The target is a PD(D/E)XK endonuclease domain-containing protein from Pseudomonadota.

Target sequence: MDEDDQPHTVDTGPGTGRYRSQVREVINRNTVVSLALAQGFNVFLPVYDGGVDFILHRETDGEIRKVQLKSRWTIDQKYLHRDLWIAFPMAGAWYLMPHEKMVALGEKEGITQTTSWRDRGAYSKPRPSRATIAACADYRFQPIEAVAAAAADAVPPP

Starting minibinder: MKKRFSWWRIRIYRDNGDNLPDLLAASSHLEVERVIEEAKLVYELLKKDDPASITVTAERVED

The predicted pose of the binder on its target:
Amino acid sequence: MDEDDQPHTVDTGPGTGRYRSQVREVINRNTVVSLALAQGFNVFLPVYDGGVDFILHRETDGEIRKVQLKSRWTIDQKYLHRDLWIAFPMAGAWYLMPHEKMVALGEKEGITQTTSWRDRGAYSKPRPSRATIAACADYRFQPIEAVAAAAADAVPPP
Amino acid sequence: MKKRFSWWRIRIYRDNGDNLPDLLAASSHLEVERVIEEAKLVYELLKKDDPASITVTAERVED
């Protein structure tokens, strides 16, 4: 059970929340960089943040992906028609999914009829449903090798 | 096992005299020429409407 297992030590000093948010952003970025490298992508981090946090390029198949990093499943009208991929954590794993596919899922779920989407131009899922998780399964970016590597550790060396 | 890679600092110089902000790259390439070729592709993706010619340099970032 992974509910509320973490010790909750509160650091309440001034600026602590901003410091923790900045540290978490770095951790998340480094996690996605590591996952991308493990899958054959090289990573380019533009210093200009015009709606692209990094670019992935995999030379074996020529794949190029413009990526926006989010802290949760998120769609935004400002990303429409920009050929963007969203990197986000969900249910303990990282996903990399075309924004257009996420919007299409949102249309099926009625999300594009909400006030958040229509009036404010964005919608995010802080607690995505099992149906949402299943619909995103093909875009899981965290490789299954973590499970296979644990099994491989049980094999004695020759 | 983590894939071997290096961090690179990428500088882009435009023929109109502007310097663009540096990029950082995490790349498995060992040779600077390959890093430069990839950085040019990234620049084209970011600035596809910019007609300026560019020169790109790359330096491995020491840990």

All structures and binding outcomes here are computational predictions, not measurements.

## Design 1

Does binding go down after F5L+E38N? Yes, it is predicted to fall sharply, so the starting design stays.

In the starting binder, Phe5 rests on target Leu37. Binder Glu38, on the helix, lies against target Phe44 and hydrogen-bonds to target Asn42 and His57. The variant has no reliable modelled placement, so neither change can be singled out.

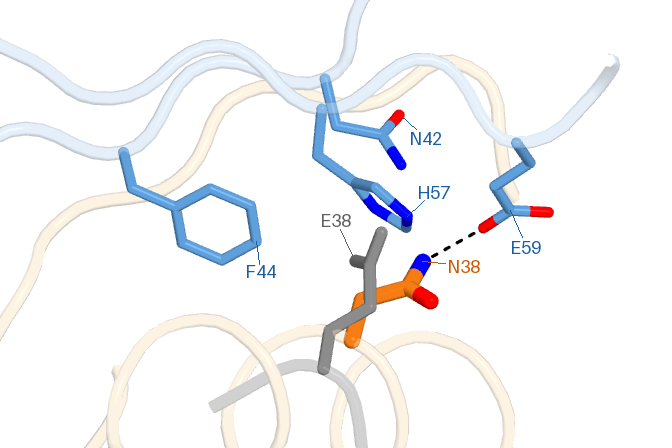
E38N near target Asn42, Phe44, His57 and Glu59, with the old side chain gray, the new one orange and target residues blue. Each close-up shows one of several predicted models, with close polar atoms joined by dashes; the discussion ignores those that don't recur across predictions.

## Design 2

What is the predicted effect of E38D+A39G on binding? Decline, and the pair is dropped.

The binder's shorter Asp38 keeps the hydrogen bonds and still touches target Phe44, but stops packing against target Asn42, His57 and Glu59. Binder position 39 only grazes target Phe44 either way, though glycine may loosen the helix.

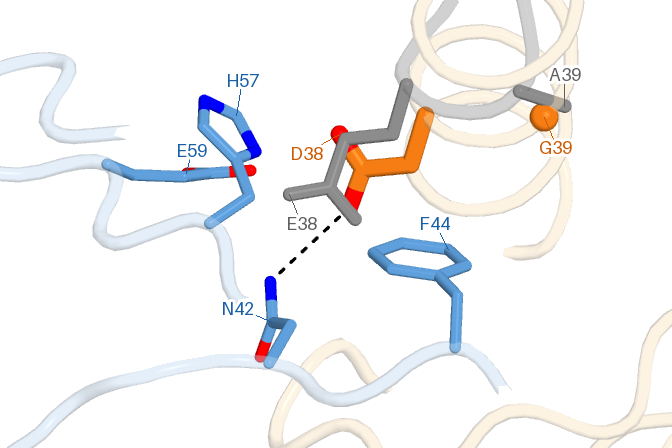
E38D+A39G beside target Asn42, Phe44, His57 and Glu59.

## Design 3

Will the target be bound less tightly after D22E+S27V+L45V? Yes, far less tightly in the prediction, and none of these changes is kept.

Valine cannot make binder Ser27's side-chain hydrogen bond to target Asn42, and may fall short where binder Leu45 reaches target Ile64. Binder Asp22 only brushes target Val47. Without a dependable model of the complex, the cause stays uncertain.

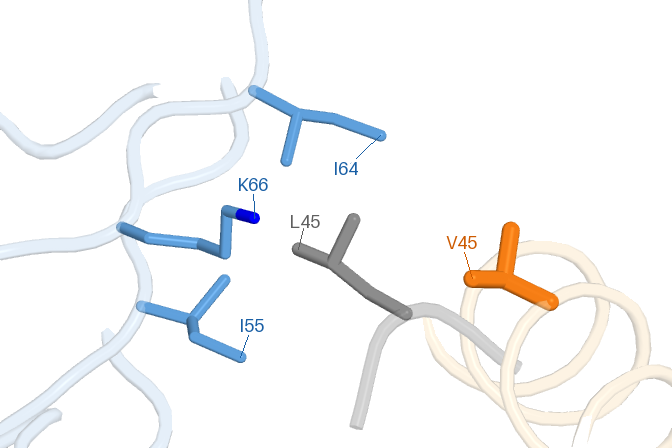
L45V laid onto the earlier pose, with target Ile55, Ile64 and Lys66.

## Design 4

What do you predict K3P+A26V+S28Q does to target engagement? It probably becomes much weaker, so the starting design stands.

Binder Lys3 and Ala26 originally touch target Leu37, Ala26 pairs its backbone with target Val43, and binder Ser28 hydrogen-bonds to target Asn42. Larger residues at 26 and 28 might crowd this close approach, but no convincing complex emerges to check.

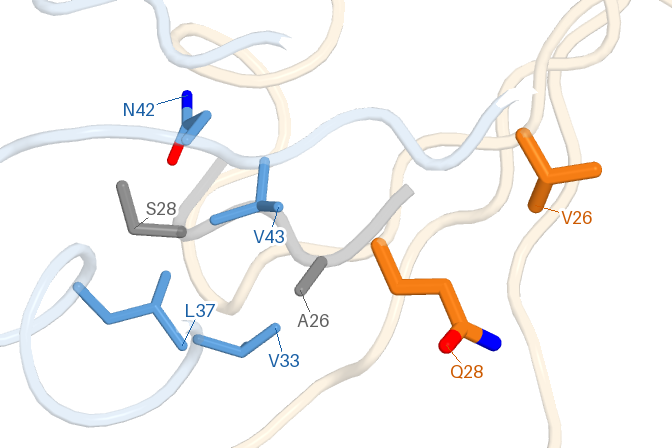
A26V+S28Q laid onto the earlier pose, with target Val33, Leu37, Asn42 and Val43.

## Design 5

Is F5W+V42A+L46Q likely to hurt the interaction? Yes, it is predicted to hurt, and is set aside.

Binder Trp5 still meets target Leu37. Shrinking binder Val42 to alanine keeps its contact with target Phe44 but loses Ile55. Binder Gln46 retains target Ile55 and adds Tyr48, yet brings a polar group to a greasy surface. Poorer cover for target Ile55 may explain the decline.

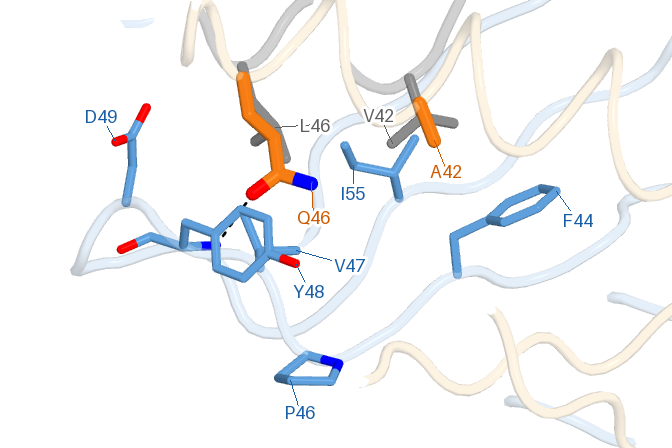
V42A+L46Q with target Phe44, Pro46, Val47, Tyr48, Asp49 and Ile55.

## Design 6

If K2P+D22E+S53K were the only difference, would binding remain the same? No, it is predicted to increase, making this the best design so far.

None of the new residues touches the target steadily. Elsewhere, binder Ile10, Val42 and Leu46 gain contacts with target Phe44, His57 and Lys66 respectively, while binder Pro21 leaves target Val47. The contacts do not reveal which change helps, and all three carry forward.

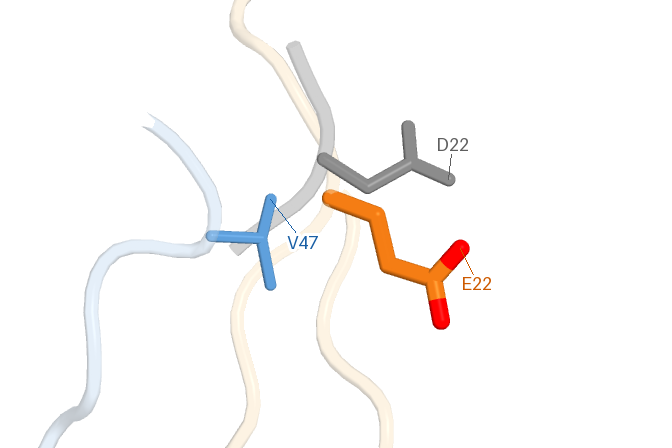
D22E beside target Val47.

## Design 7

After S27T+H29G+E38L, does binding go down? Yes, predicted binding drops steeply, and the changes are discarded.

Binder Ser27 hardly meets target Asn42 in the best design so far. The other changes remove the side chains that hydrogen-bond binder His29 to target Glu59, and binder Glu38 to target Asn42 and His57. The variant cannot be placed with confidence, so no single loss can be blamed.

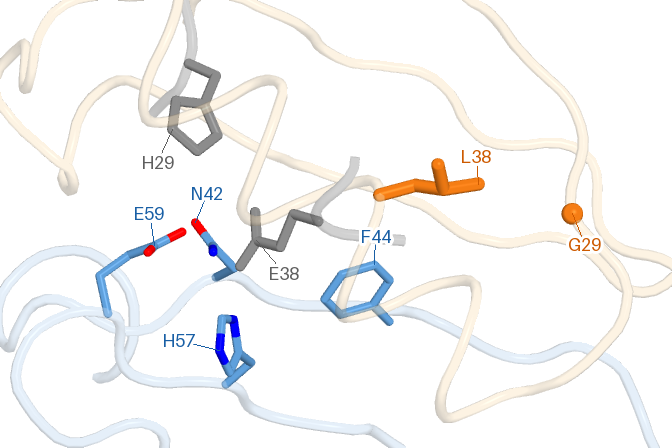
H29G+E38L with target Asn42, Phe44, His57 and Glu59.

## Design 8

Which word sums up predicted binding after E22Q+L23D+A26L? Decline, and a large one, so nothing carries forward.

Binder Asp23 keeps target Pro46 and adds hydrogen bonds to the backbone of target Val47 and Tyr48, which may not repay the cost of partly burying a charge. Binder Leu26 keeps alanine's contacts, and Gln22 makes no steady ones. Binder Ile10 loses target Phe44, and binder Glu38 stops packing against target Glu59.

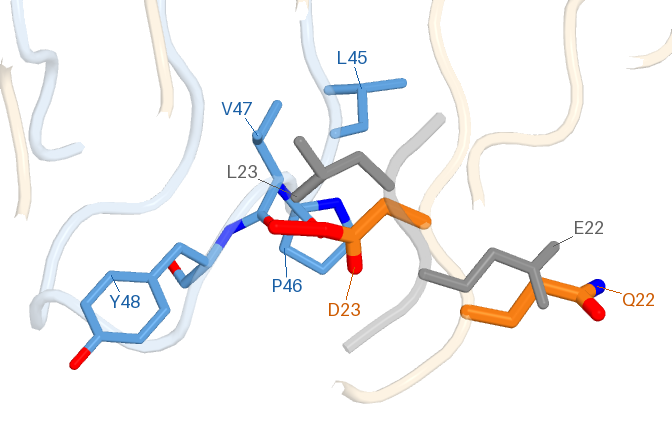
E22Q+L23D with target Leu45, Pro46, Val47 and Tyr48.

## Design 9

Is the target held less tightly after F5I+I10R? Yes, the predicted hold is far looser, and both changes are dropped.

Binder Phe5 and Ile10 cover target Leu37 and Phe44 respectively. Losing the ring at one site and adding charge at the other could each disturb hydrophobic packing, though there is no trustworthy bound structure to inspect.

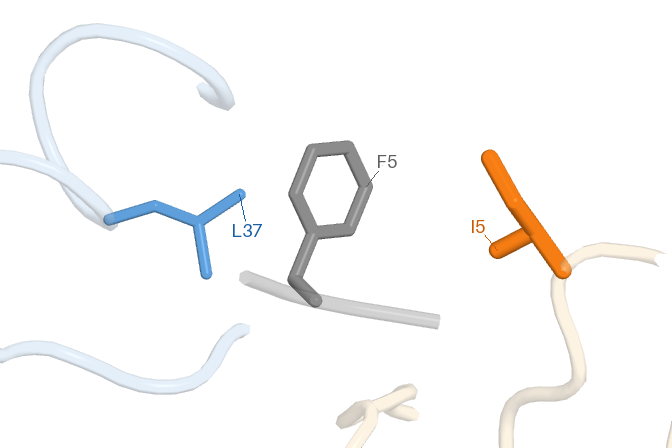
F5I laid onto the earlier pose, beside target Leu37.

## Design 10

What would you expect of target engagement after F5Y+L23P+L24V? Probably much weaker engagement, leaving the best design so far in place.

Binder Tyr5 keeps target Leu37, and binder Val24 keeps the backbone pairing with target Leu45 while also packing against it. However, binder Pro23 gives up leucine's contact with target Pro46, and binder Trp7 loses target Leu45. Proline suits strands poorly, making it a plausible culprit.

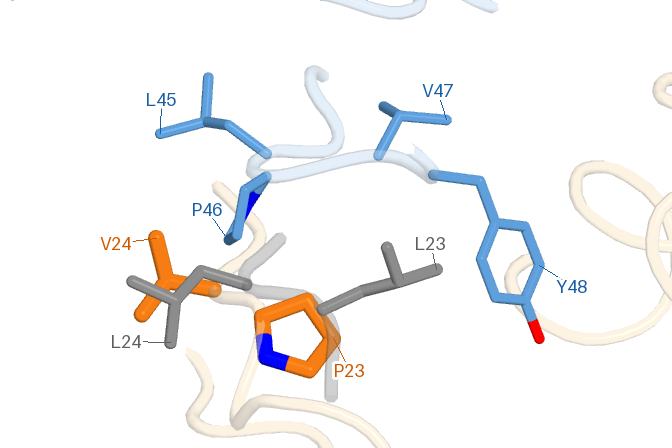
L23P+L24V with target Leu45, Pro46, Val47 and Tyr48.

## Design 11

Would F5Y+P21L+E38L be likely to harm the interaction? No, it is predicted to help, and all three changes join the best design so far.

Binder Leu38 gives up glutamate's hydrogen bonds but still lies against target Phe44 and His57, with no negative charge beside target Glu59. That relief may contribute, although E38L also appears in the much weaker Design 7.

Binder Tyr5 stays on target Leu37, and binder Leu21 only skims target Tyr48. Next door, binder Glu22 gains packing and backbone pairing with target Val47, extending the strand interaction. Binder Ser27 settles against target Asn42, while binder His29, Val42 and Leu45 lose contacts with target Glu59, His57 and Ile64 respectively. No change earns the credit alone.

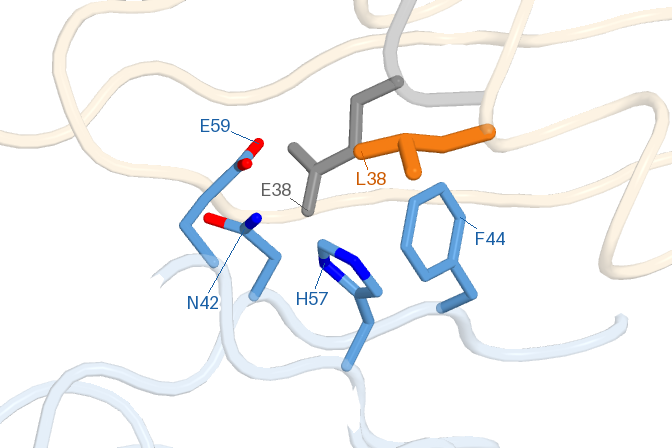
E38L with target Asn42, Phe44, His57 and Glu59.

## Design 12

With L23W+A25W as the only difference, would binding stay the same? No, it is predicted to decrease greatly, and neither change is kept.

Binder Leu23 and Ala25 sit against target Pro46 and Phe44 respectively. Tryptophans may be too bulky to let the strands pair, but no credible bound arrangement is found to confirm this.

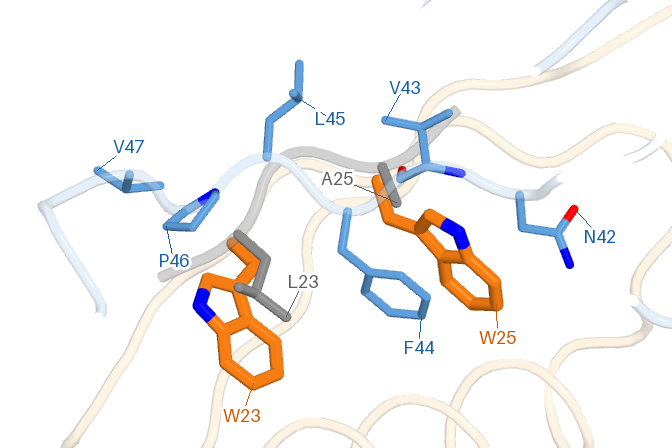
L23W+A25W along target Asn42 through Val47.

## Design 13

Does I10M+E22D+V42D bring binding down? Yes, a long way down in the prediction, so it is set aside.

Binder Ile10 contacts target Phe44, and binder Glu22 pairs with target Val47. Binder Val42 nestles against target Phe44 and Ile55, where burying aspartate should be costly. The variant's placement is too uncertain to separate these effects.

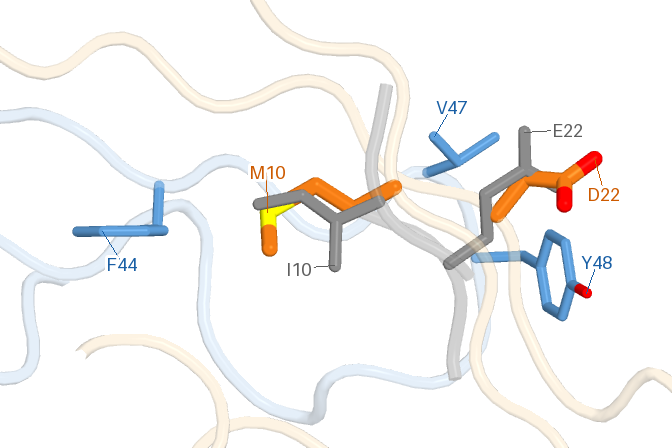
I10M+E22D laid onto the earlier pose, with target Phe44, Val47 and Tyr48.

## Design 14

What does E22D+S27R mean for predicted binding? Decline, by a wide margin, and the pair is discarded.

The binder shifts on the target. Its Arg27 now touches target Leu37 and pairs with target Val43, previously the role of binder Ala26. Binder Asp22 loses the pairing with target Val47, and binder Trp7 leaves target Val33. The strand appears to slip out of register, and new contacts elsewhere seem not to compensate.

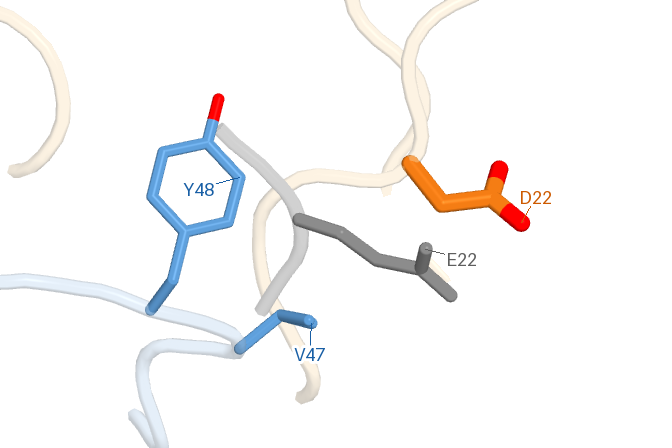
E22D beside target Val47 and Tyr48.

## Design 15

Will L23S+A25L+V42A leave the target less tightly bound? Yes, much less tightly by prediction, so these changes go no further.

The binder shifts again. Its Ser23 loses target Pro46, its Ala42 loses target Phe44, and its Leu25 trades contact with target Phe44 for backbone pairing with target Leu45. Binder Leu24 and Ala26 move onto target Phe44, while binder Glu22 releases target Val47. The original register may need a small residue at 25.

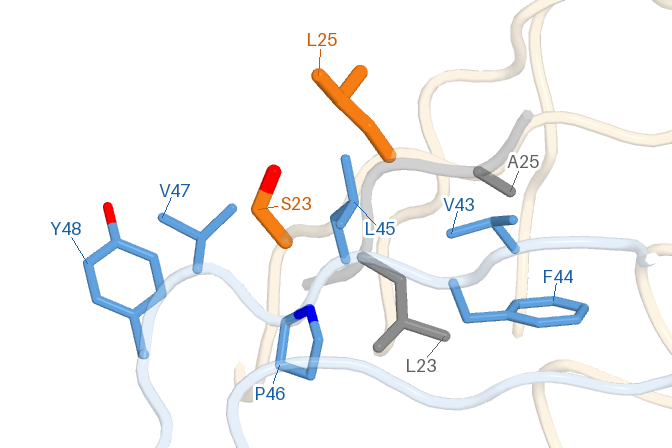
L23S+A25L along target Val43 through Tyr48.

## Design 16

What is your forecast for target engagement with S28N+E62P? Probably stronger engagement, and this becomes the best design so far.

Binder Asn28 keeps serine's backbone hydrogen bond to target Asn42, and binder position 62 has no lasting target contact before or after. Elsewhere, binder Lys47 gains a hydrogen bond to the backbone of target Asp49. Contacts at the changed positions do not explain the gain.

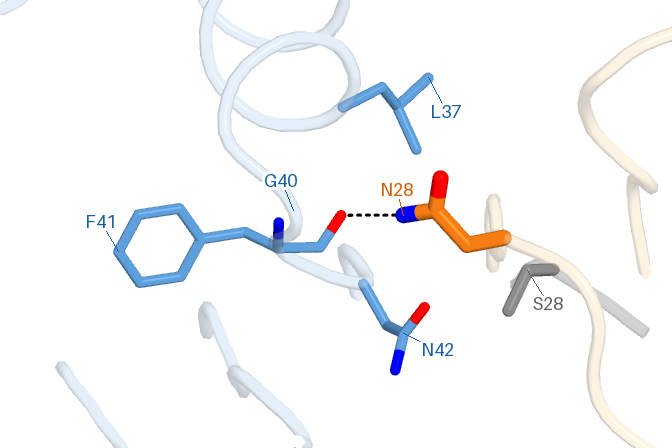
S28N with target Leu37, Gly40, Phe41 and Asn42.

## Design 17

Is E22D+L23P likely to hurt the interaction? Yes, it is predicted to hurt badly, and is not kept.

Binder Glu22 pairs with target Val47 and lies against Val47 and Tyr48, while binder Leu23 covers target Pro46. Aspartate and proline are both poor strand formers and may unsettle this segment, though the variant yields no reliable complex.

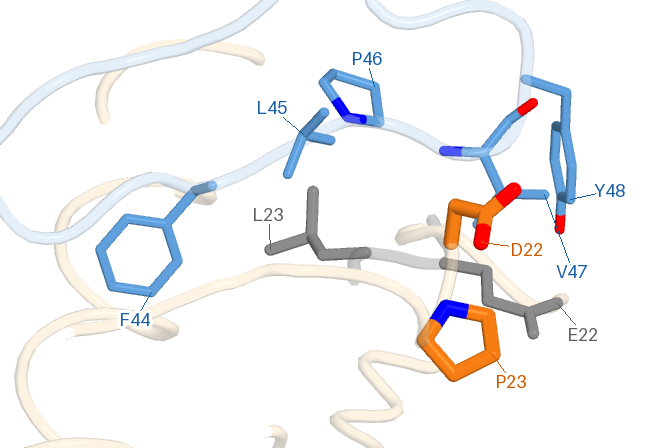
E22D+L23P laid onto the earlier pose, along target Phe44 through Tyr48.

## What this target wants

The overall best is Design 16, which carries K2P+F5Y+P21L+D22E+S28N+E38L+S53K+E62P. It is predicted to bind far better than the start, with a confidently modelled interface.

Final sequence: MPKRYSWWRIRIYRDNGDNLLELLAASNHLEVERVIELAKLVYELLKKDDPAKITVTAERVPD

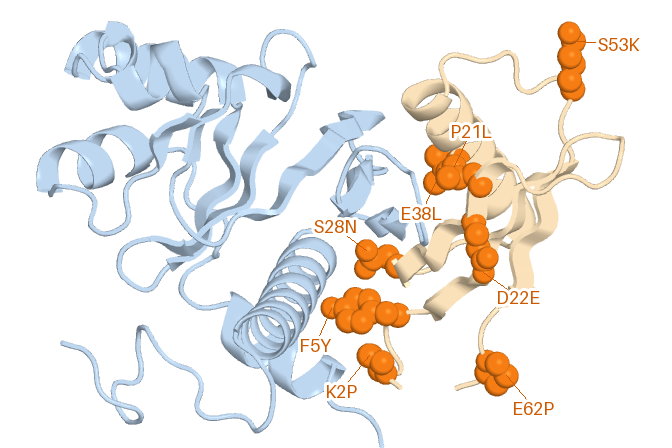
The final complex, with the target pale blue, the binder pale orange and side chains that differ from the start as orange spheres.

The predictions favor a binder strand whose backbone at Glu22, Leu24 and Ala26 pairs with target Val47, Leu45 and Val43 respectively. Along it, they prefer leucine at 23 against target Pro46, and small residues at 25 to 27.

Around that strand, they favor hydrophobic cover. The binder's aromatic Tyr5 and Trp7 cover target Leu37, Val33 and Leu45. Binder Ile10, Ala25, Leu38 and Val42 surround target Phe44, while binder Val42, Leu45 and Leu46 cover target Ile55 and Ile64. Polar contacts complete the interface: binder Arg34 forms a salt bridge with target Glu59, and binder Asn28 and Lys47 hydrogen-bond to target Asn42 and Asp49 respectively.

The predictions disfavor designs with aspartate at binder position 22, proline at 23, bulk at 25 to 27, charge at 10 or 42, or alanine at 42. Because every design combines changes, these are patterns across designs and not isolated effects.